The target is the DNA-binding transcriptional regulator Cro, from Burkholderiales.

Target sequence: MTIRKTEAIEMLGGSTREVAAALGVSYQAVDKWPDVLSDKVADRVLAAWTRRNVEGLPPPFAKSASQPQSGQEAVHG

Starting minibinder: SAKEDKEIYRKQWDKLLEKFENLIKSGKLKVSDEAYEENKAYILEKKKKGLKMYDKLVKAEEKALAKNQ

Backbone model:
Amino acid sequence: MTIRKTEAIEMLGGSTREVAAALGVSYQAVDKWPDVLSDKVADRVLAAWTRRNVEGLPPPFAKSASQPQSGQEAVHG
Amino acid sequence: SAKEDKEIYRKQWDKLLEKFENLIKSGKLKVSDEAYEENKAYILEKKKKGLKMYDKLVKAEEKALAKNQ
């Protein structure tokens, strides 16, 4: 069973503009989608969903990356 | 500590991978085997890359502690 257009839109940000940006198509192309999406469109929706969720996680060191090179390096010339 | 931060990072990514697998398993989104594997590999690559960066930090902290003896 493939995904419905409304569900794909919610997965990718909730607007046709966000879906279009995520898929690299015009918003008019998204607007023309049928109510139930094809298998090929579903593959592209998964790829966009995956990227979005990956980019939604903090990068490494985001919370504890407050380890700057401290002033002790000033001693090593 | 860097070990604790690594564990938090690992758990966040394991939860994402679980969310991904549950989405596929549920049948809500029918995708090709190729799309499944490509996106799974993408998630795993990003997880591995970040864990490698944490491994370097853990080693640096262990080395710094050894110097204080």

Every structure and outcome here is a computed prediction, not a measurement.

True or false: the L16->F, L29->S, Y36->F variant would outperform the starting design? The binder's L16 touches target N53, V54 and L57, its loop residue L29 meets target I3, A42 and L46, and its Y36 grazes that same L46.

Prediction: False, it would underperform. F16 adds target W49, but S29 has no lasting contact, and binder K19 loses its hydrogen bond to target N53. Serine is probably too small and polar for leucine's hydrophobic patch.

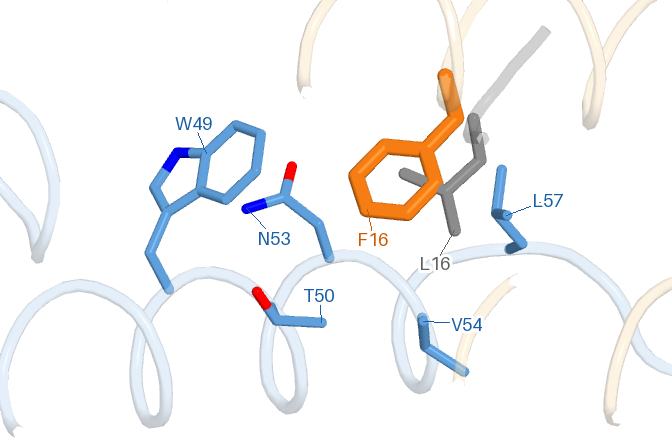
L16->F, old side chain gray and new orange, with target W49, N53, V54 and L57 in blue. Each close-up shows one of several predicted models, with close polar atoms joined by dashes; only those that persist from model to model count as bonds in the text.

I only have budget for variants that improve binding. Does V31->K, Y42->E, Y54->F qualify? Loop residue V31 rests on target D43 and L46. In helix 2, Y42 covers target T50, R51 and V54, and Y54 touches target P60.

Prediction: It doesn't; binding falls sharply, and no reliable binding arrangement emerges. Putting charges where valine and tyrosine covered the target may be the cost.

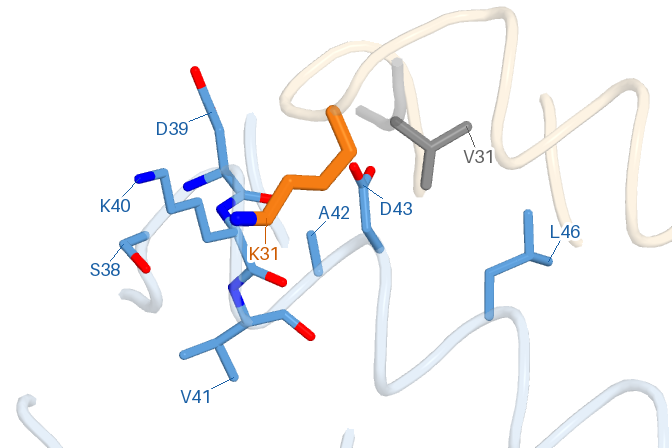
V31->K laid onto the earlier pose, near target A42, D43 and L46.

Can I order Q12->L, E37->L, Y54->W without worrying about losing binding? Binder Q12 and Y54 touch target P58 and P60 respectively, while E37 has no regular partner.

Prediction: Yes, binding should hold steady. L12 keeps target P58, W54 moves to target F61, and L37 stays unengaged, apparently an even trade. The starting design remains the current lead.

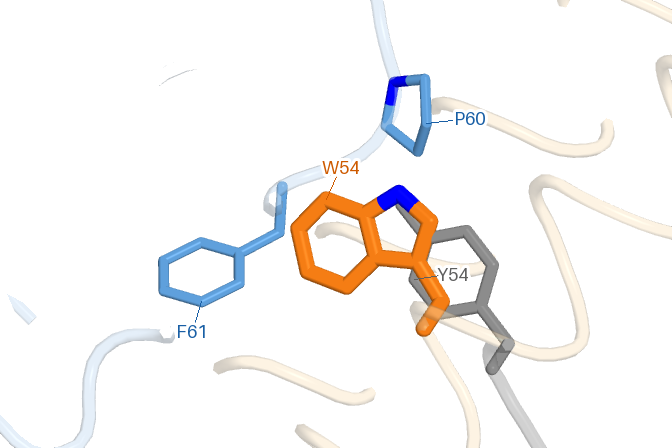
Y54->W beside target P60 and F61.

True or false: K28->L, G50->W, Y54->I would beat the current lead? Loop residue K28 brushes target T2 and I3. Binder G50 grazes target P60, where Y54 rests.

Prediction: False, the two would tie. L28 meets target E7, and I54 keeps target P60. W50 lies against target P59 and P60 and hydrogen-bonds to the P58 backbone. However, binder Q12 leaves target P58 as Y9 shifts onto it, perhaps offsetting the gains.

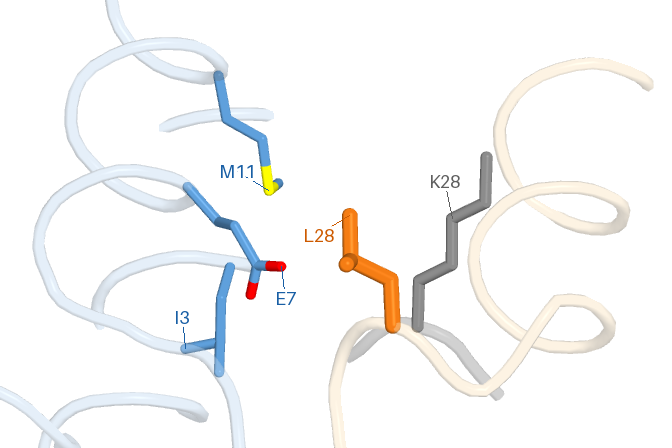
K28->L near target I3, E7 and M11.

Does W13->F, L23->A, L29->Y qualify for my improvements-only budget? In helix 1, W13 touches target V54 and L57, and L23 touches target M11 and W49. L29 occupies the patch around target I3.

Prediction: It doesn't; binding goes down. F13 keeps its partners, but A23 loses contact, and Y29 leaves the patch for target M11. Alanine seems too short, and tyrosine may fit poorly.

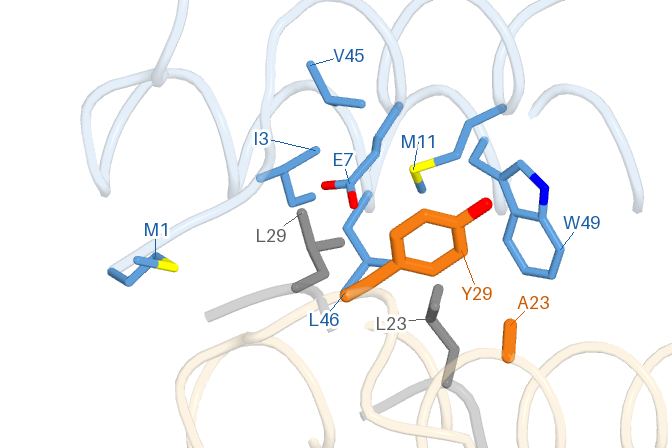
L29->Y and L23->A with target I3, M11, L46 and W49.

Can I safely order N39->V, K46->W, Y54->I? Along helix 2, N39 meets target L46, A47 and T50, K46 touches target V54, and Y54 touches target P60.

Prediction: No, binding likely drops steeply, with no dependable model of the complex. I54 appeared in a tie earlier, so suspicion falls on branched V39 or bulky W46.

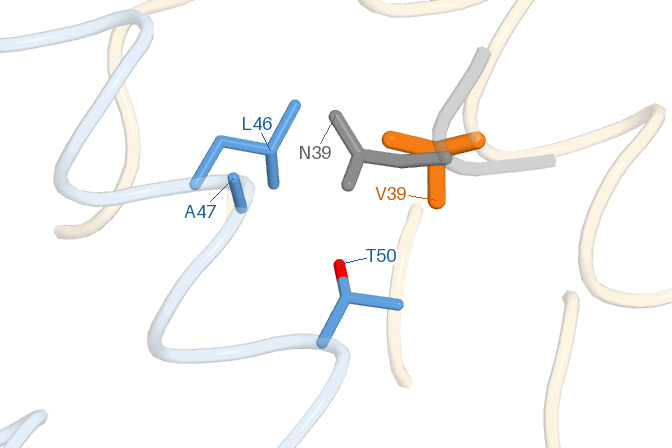
N39->V laid onto the earlier pose, with target L46, A47 and T50.

True or false: L16->I, K19->M, Y42->F would outperform the current lead? Binder L16 and Y42 both touch target V54, while K19 lies on target W49 and hydrogen-bonds to target N53.

Prediction: False, it would underperform. I16 loses target V54, F42 loses target R51, and M19 keeps its packing without the hydrogen bond. These small losses may add up.

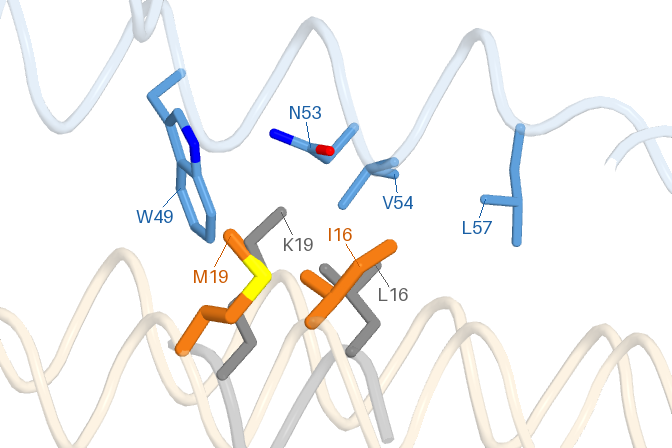
L16->I and K19->M with target W49, N53, V54 and L57.

My budget covers only better binders, so does Y9->W, V31->W, Y54->M qualify? Binder Y9 and Y54 share target P60, and V31 sits on target D43 and L46.

Prediction: It doesn't; binding weakens. The binder docks differently, with W9 along target G56 through P59, M54 on target P59, and W31 hydrogen-bonded to target E7. The tryptophans may be too large for the original arrangement.

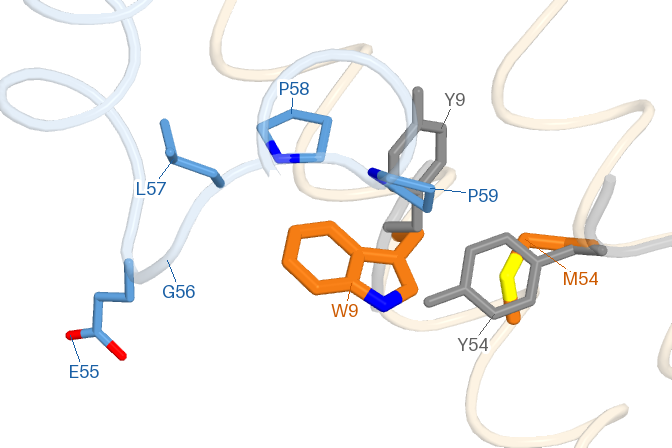
Y9->W and Y54->M near target E55 through P59, with the old binder laid onto the new pose.

Can I order L23->M, V31->T, A35->K without losing binding? L23 touches target M11 and W49, while binder V31 and A35 both sit against target D43.

Prediction: No, expect a large drop, and the binder cannot be placed with confidence. Lysine could attract aspartate, but may lack room in alanine's place, and threonine makes a nonpolar contact more polar.

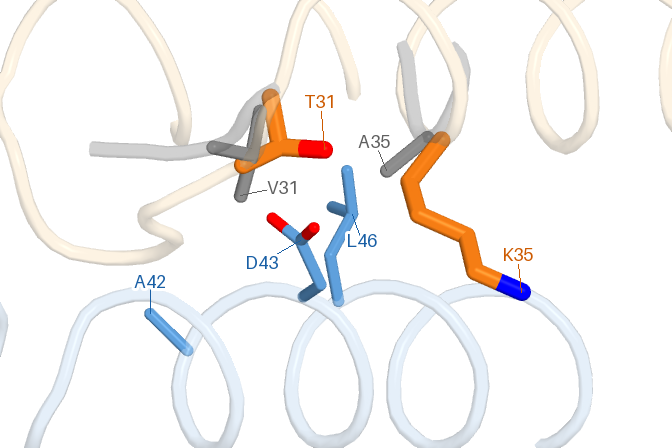
V31->T and A35->K laid onto the earlier pose, near target A42, D43 and L46.

True or false: L29->I, D33->K, Y54->W would beat the current lead? L29 touches target I3, A42 and L46, D33 has no stable contact, and Y54 rests on target P60.

Prediction: True, by a wide margin, and this becomes the current lead. I29 reaches target I3, M11, V45 and L46, while K33 stays unengaged and W54 only skims target P60. Isoleucine's branching may suit the hydrophobic patch better, though no mutation is tested alone.

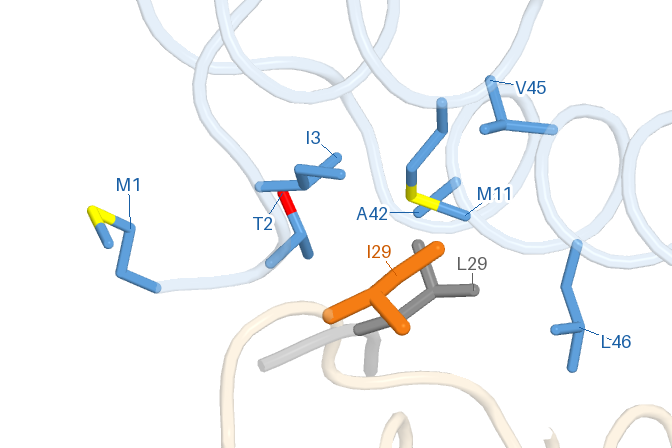
L29->I among target I3, M11, V45 and L46.

Does I43->M, L57->V, A60->E qualify when I can only afford improvements? In helix 2, I43 touches target T50, binder L57 grazes target F61, and A60 has no regular partner.

Prediction: It qualifies; binding goes up, and all three mutations carry forward. M43 keeps target T50, V57 settles on target P60, and E60 stays unengaged. Binder L16 and Y42 pick up target W49 and T50 respectively. Better packing may outweigh the loss of K19's hydrogen bond and of I24's contact with target L46.

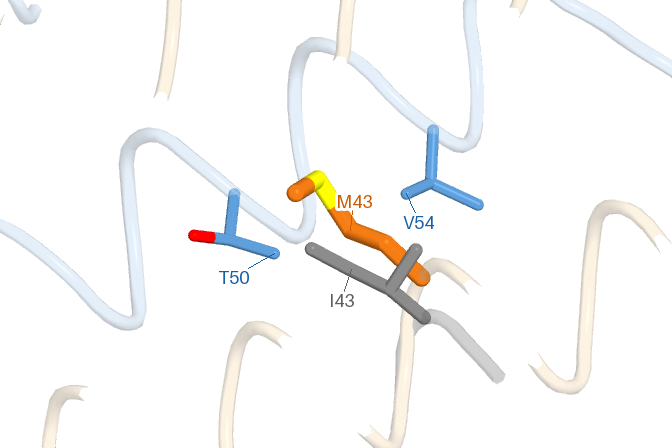
I43->M beside target T50 and V54.

Can I order K19->L, L23->R, K30->R without worry? Binder K19 and L23 lie on target W49, L23 also meets target M11, and K30 shares a backbone hydrogen bond with target T2.

Prediction: No, binding likely drops a long way. All three keep their partners, so the contacts explain little, although binder L16 loses target L57. Arginine's charge at position 23 may be unwelcome on a hydrophobic surface.

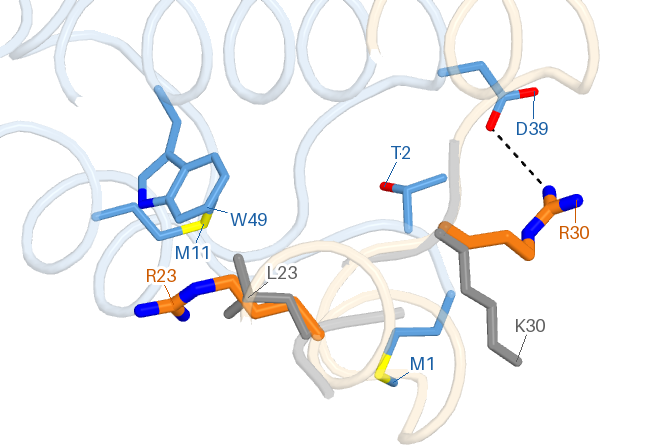
K30->R and L23->R with target T2, M11 and W49.

True or false: W13->F, I29->F, K30->S would outperform the current lead? W13 covers target V54 and L57, I29 meets target I3, V45 and L46, and K30 pairs with the backbone of target T2.

Prediction: False, it would underperform badly. F29 adds target M11 and A42, but F13 loses target V54 and S30 loses the backbone bond. The ring at position 29 may push the loop out of place.

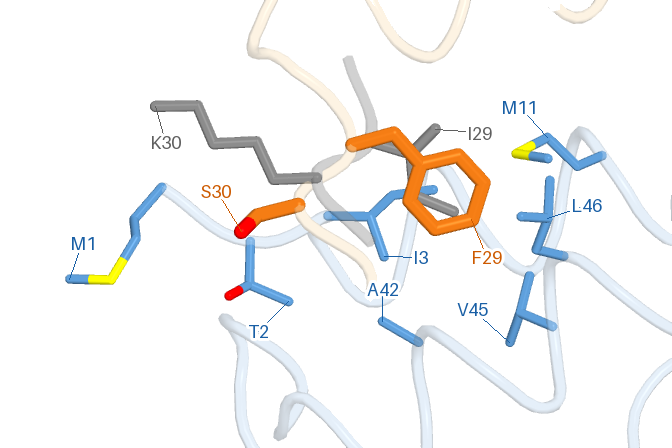
I29->F and K30->S with target T2, I3, M11 and V45.

I can only pay for stronger binding. Does F20->A, K28->R, N39->L qualify? F20 spans target L46 and W49, K28 brushes target T2, I3 and E7, and N39 meets target L46, A47 and T50.

Prediction: It doesn't; binding plunges, leaving no trustworthy complex. Removing the aromatic ring probably opens a gap, and leucine may fit poorly in asparagine's place.

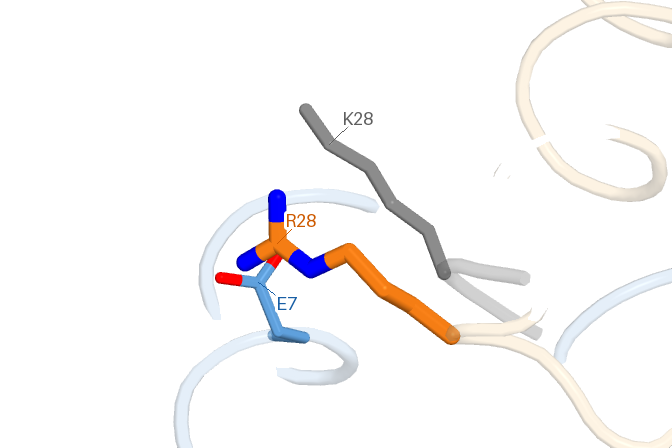
K28->R laid onto the earlier pose, near target E7.

Can I order D5->E, F20->G, V57->M and keep my binding? D5 has no lasting contact, F20 rests on target L46 and W49, and V57 touches target P60.

Prediction: No, binding likely drops. G20 scarcely reaches target W49, and neither E5 nor M57 holds a contact, although binder N39 gains a hydrogen bond to target T50. Glycine probably costs both packing and helix stability.

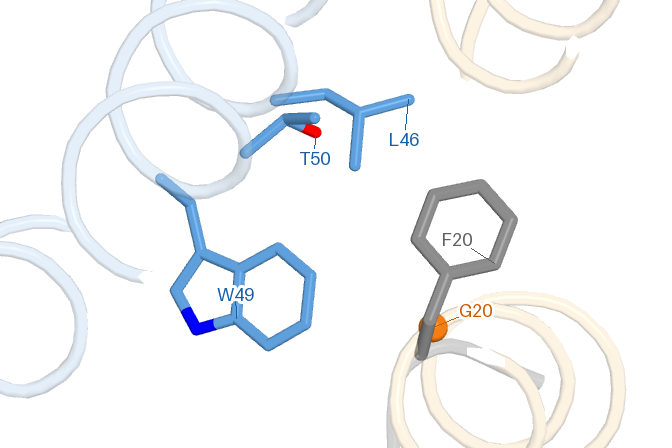
F20->G with target L46, W49 and T50.

True or false: I29->L, K33->D, W54->Y would beat the current lead? I29 touches target I3, V45 and L46, K33 is unengaged, and W54 now rests on target P60.

Prediction: False, it would fall far short. L29 trades target V45 for A42, and binder K30 loses its backbone bond, though Y54 gains a hydrogen bond to the backbone of target P60. Undoing these earlier mutations supports their value as a group, perhaps through how the loop sits.

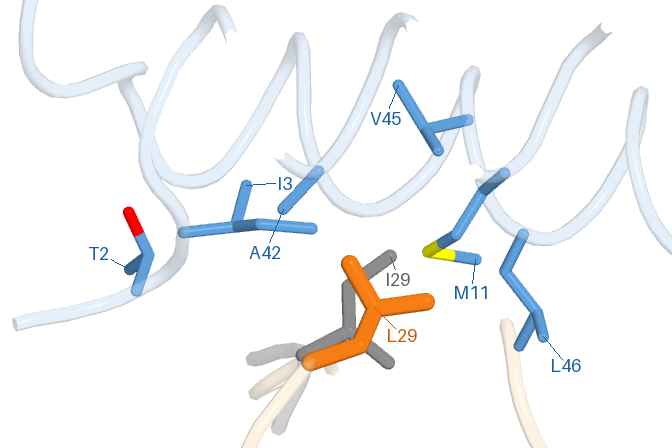
I29->L among target T2, I3, A42, V45 and L46.

Does D5->E, K30->H, N39->E qualify for a budget reserved for improvements? D5 has no regular partner, K30 bonds to the backbone of target T2, and N39 touches target L46, A47 and T50.

Prediction: It doesn't; binding goes down. H30 keeps the backbone bond, and E5 grazes target K63. E39 forms a salt bridge with target R51 but leaves target T50. That pairing may not repay the cost of partly burying a charge.

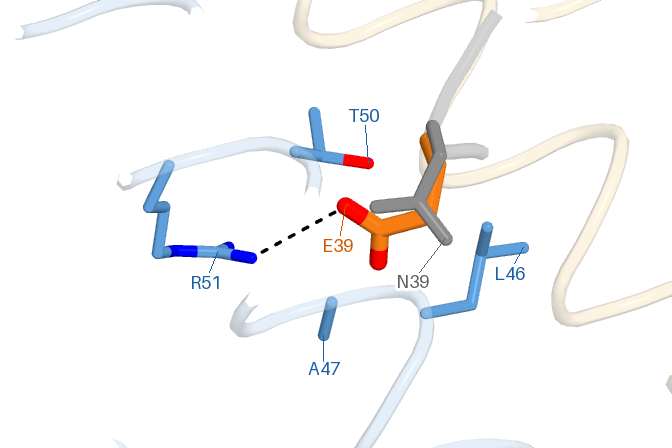
N39->E with target L46, A47, T50 and R51.

The best design overall carries L29->I, D33->K, I43->M, Y54->W, L57->V and A60->E. It is predicted to bind far better than the start, with a confidently modelled interface.

Final sequence: SAKEDKEIYRKQWDKLLEKFENLIKSGKIKVSKEAYEENKAYMLEKKKKGLKMWDKVVKEEEKALAKNQ

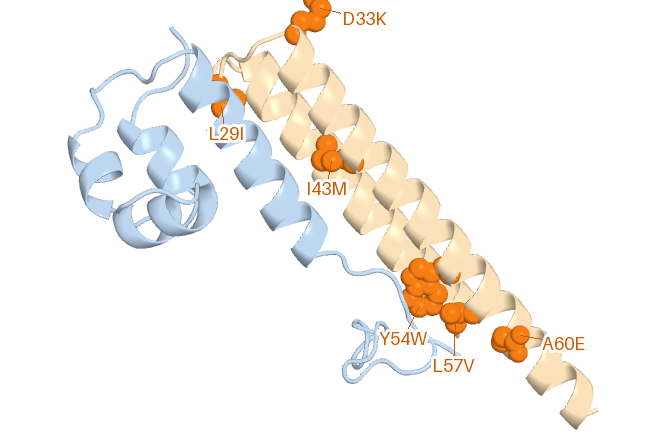
The final complex, target pale blue and binder pale orange, with side chains changed from the start as orange spheres.

The predictions favor a binder that covers Cro's hydrophobic surface closely. On helix 1, that means aromatic W13 and F20 and aliphatic L16 and L23, facing target M11, L46, W49, V54 and L57. In the loop, they favor isoleucine at 29 against target I3, V45 and L46, a backbone bond from position 30 to target T2, and compact V31 and hydrogen-bonding S32 at target D43.

On helix 2, they favor small A35, neutral polar N39, Y42 and M43 over target T50, and W54 and V57 against target P60, with some latitude at position 54. They argue against shrinking binder positions 20 or 23, adding bulk at 29 or 31, and placing charges at 23, 31, 35, 39 or 42. Because the mutations came in groups, each single-position preference remains an inference.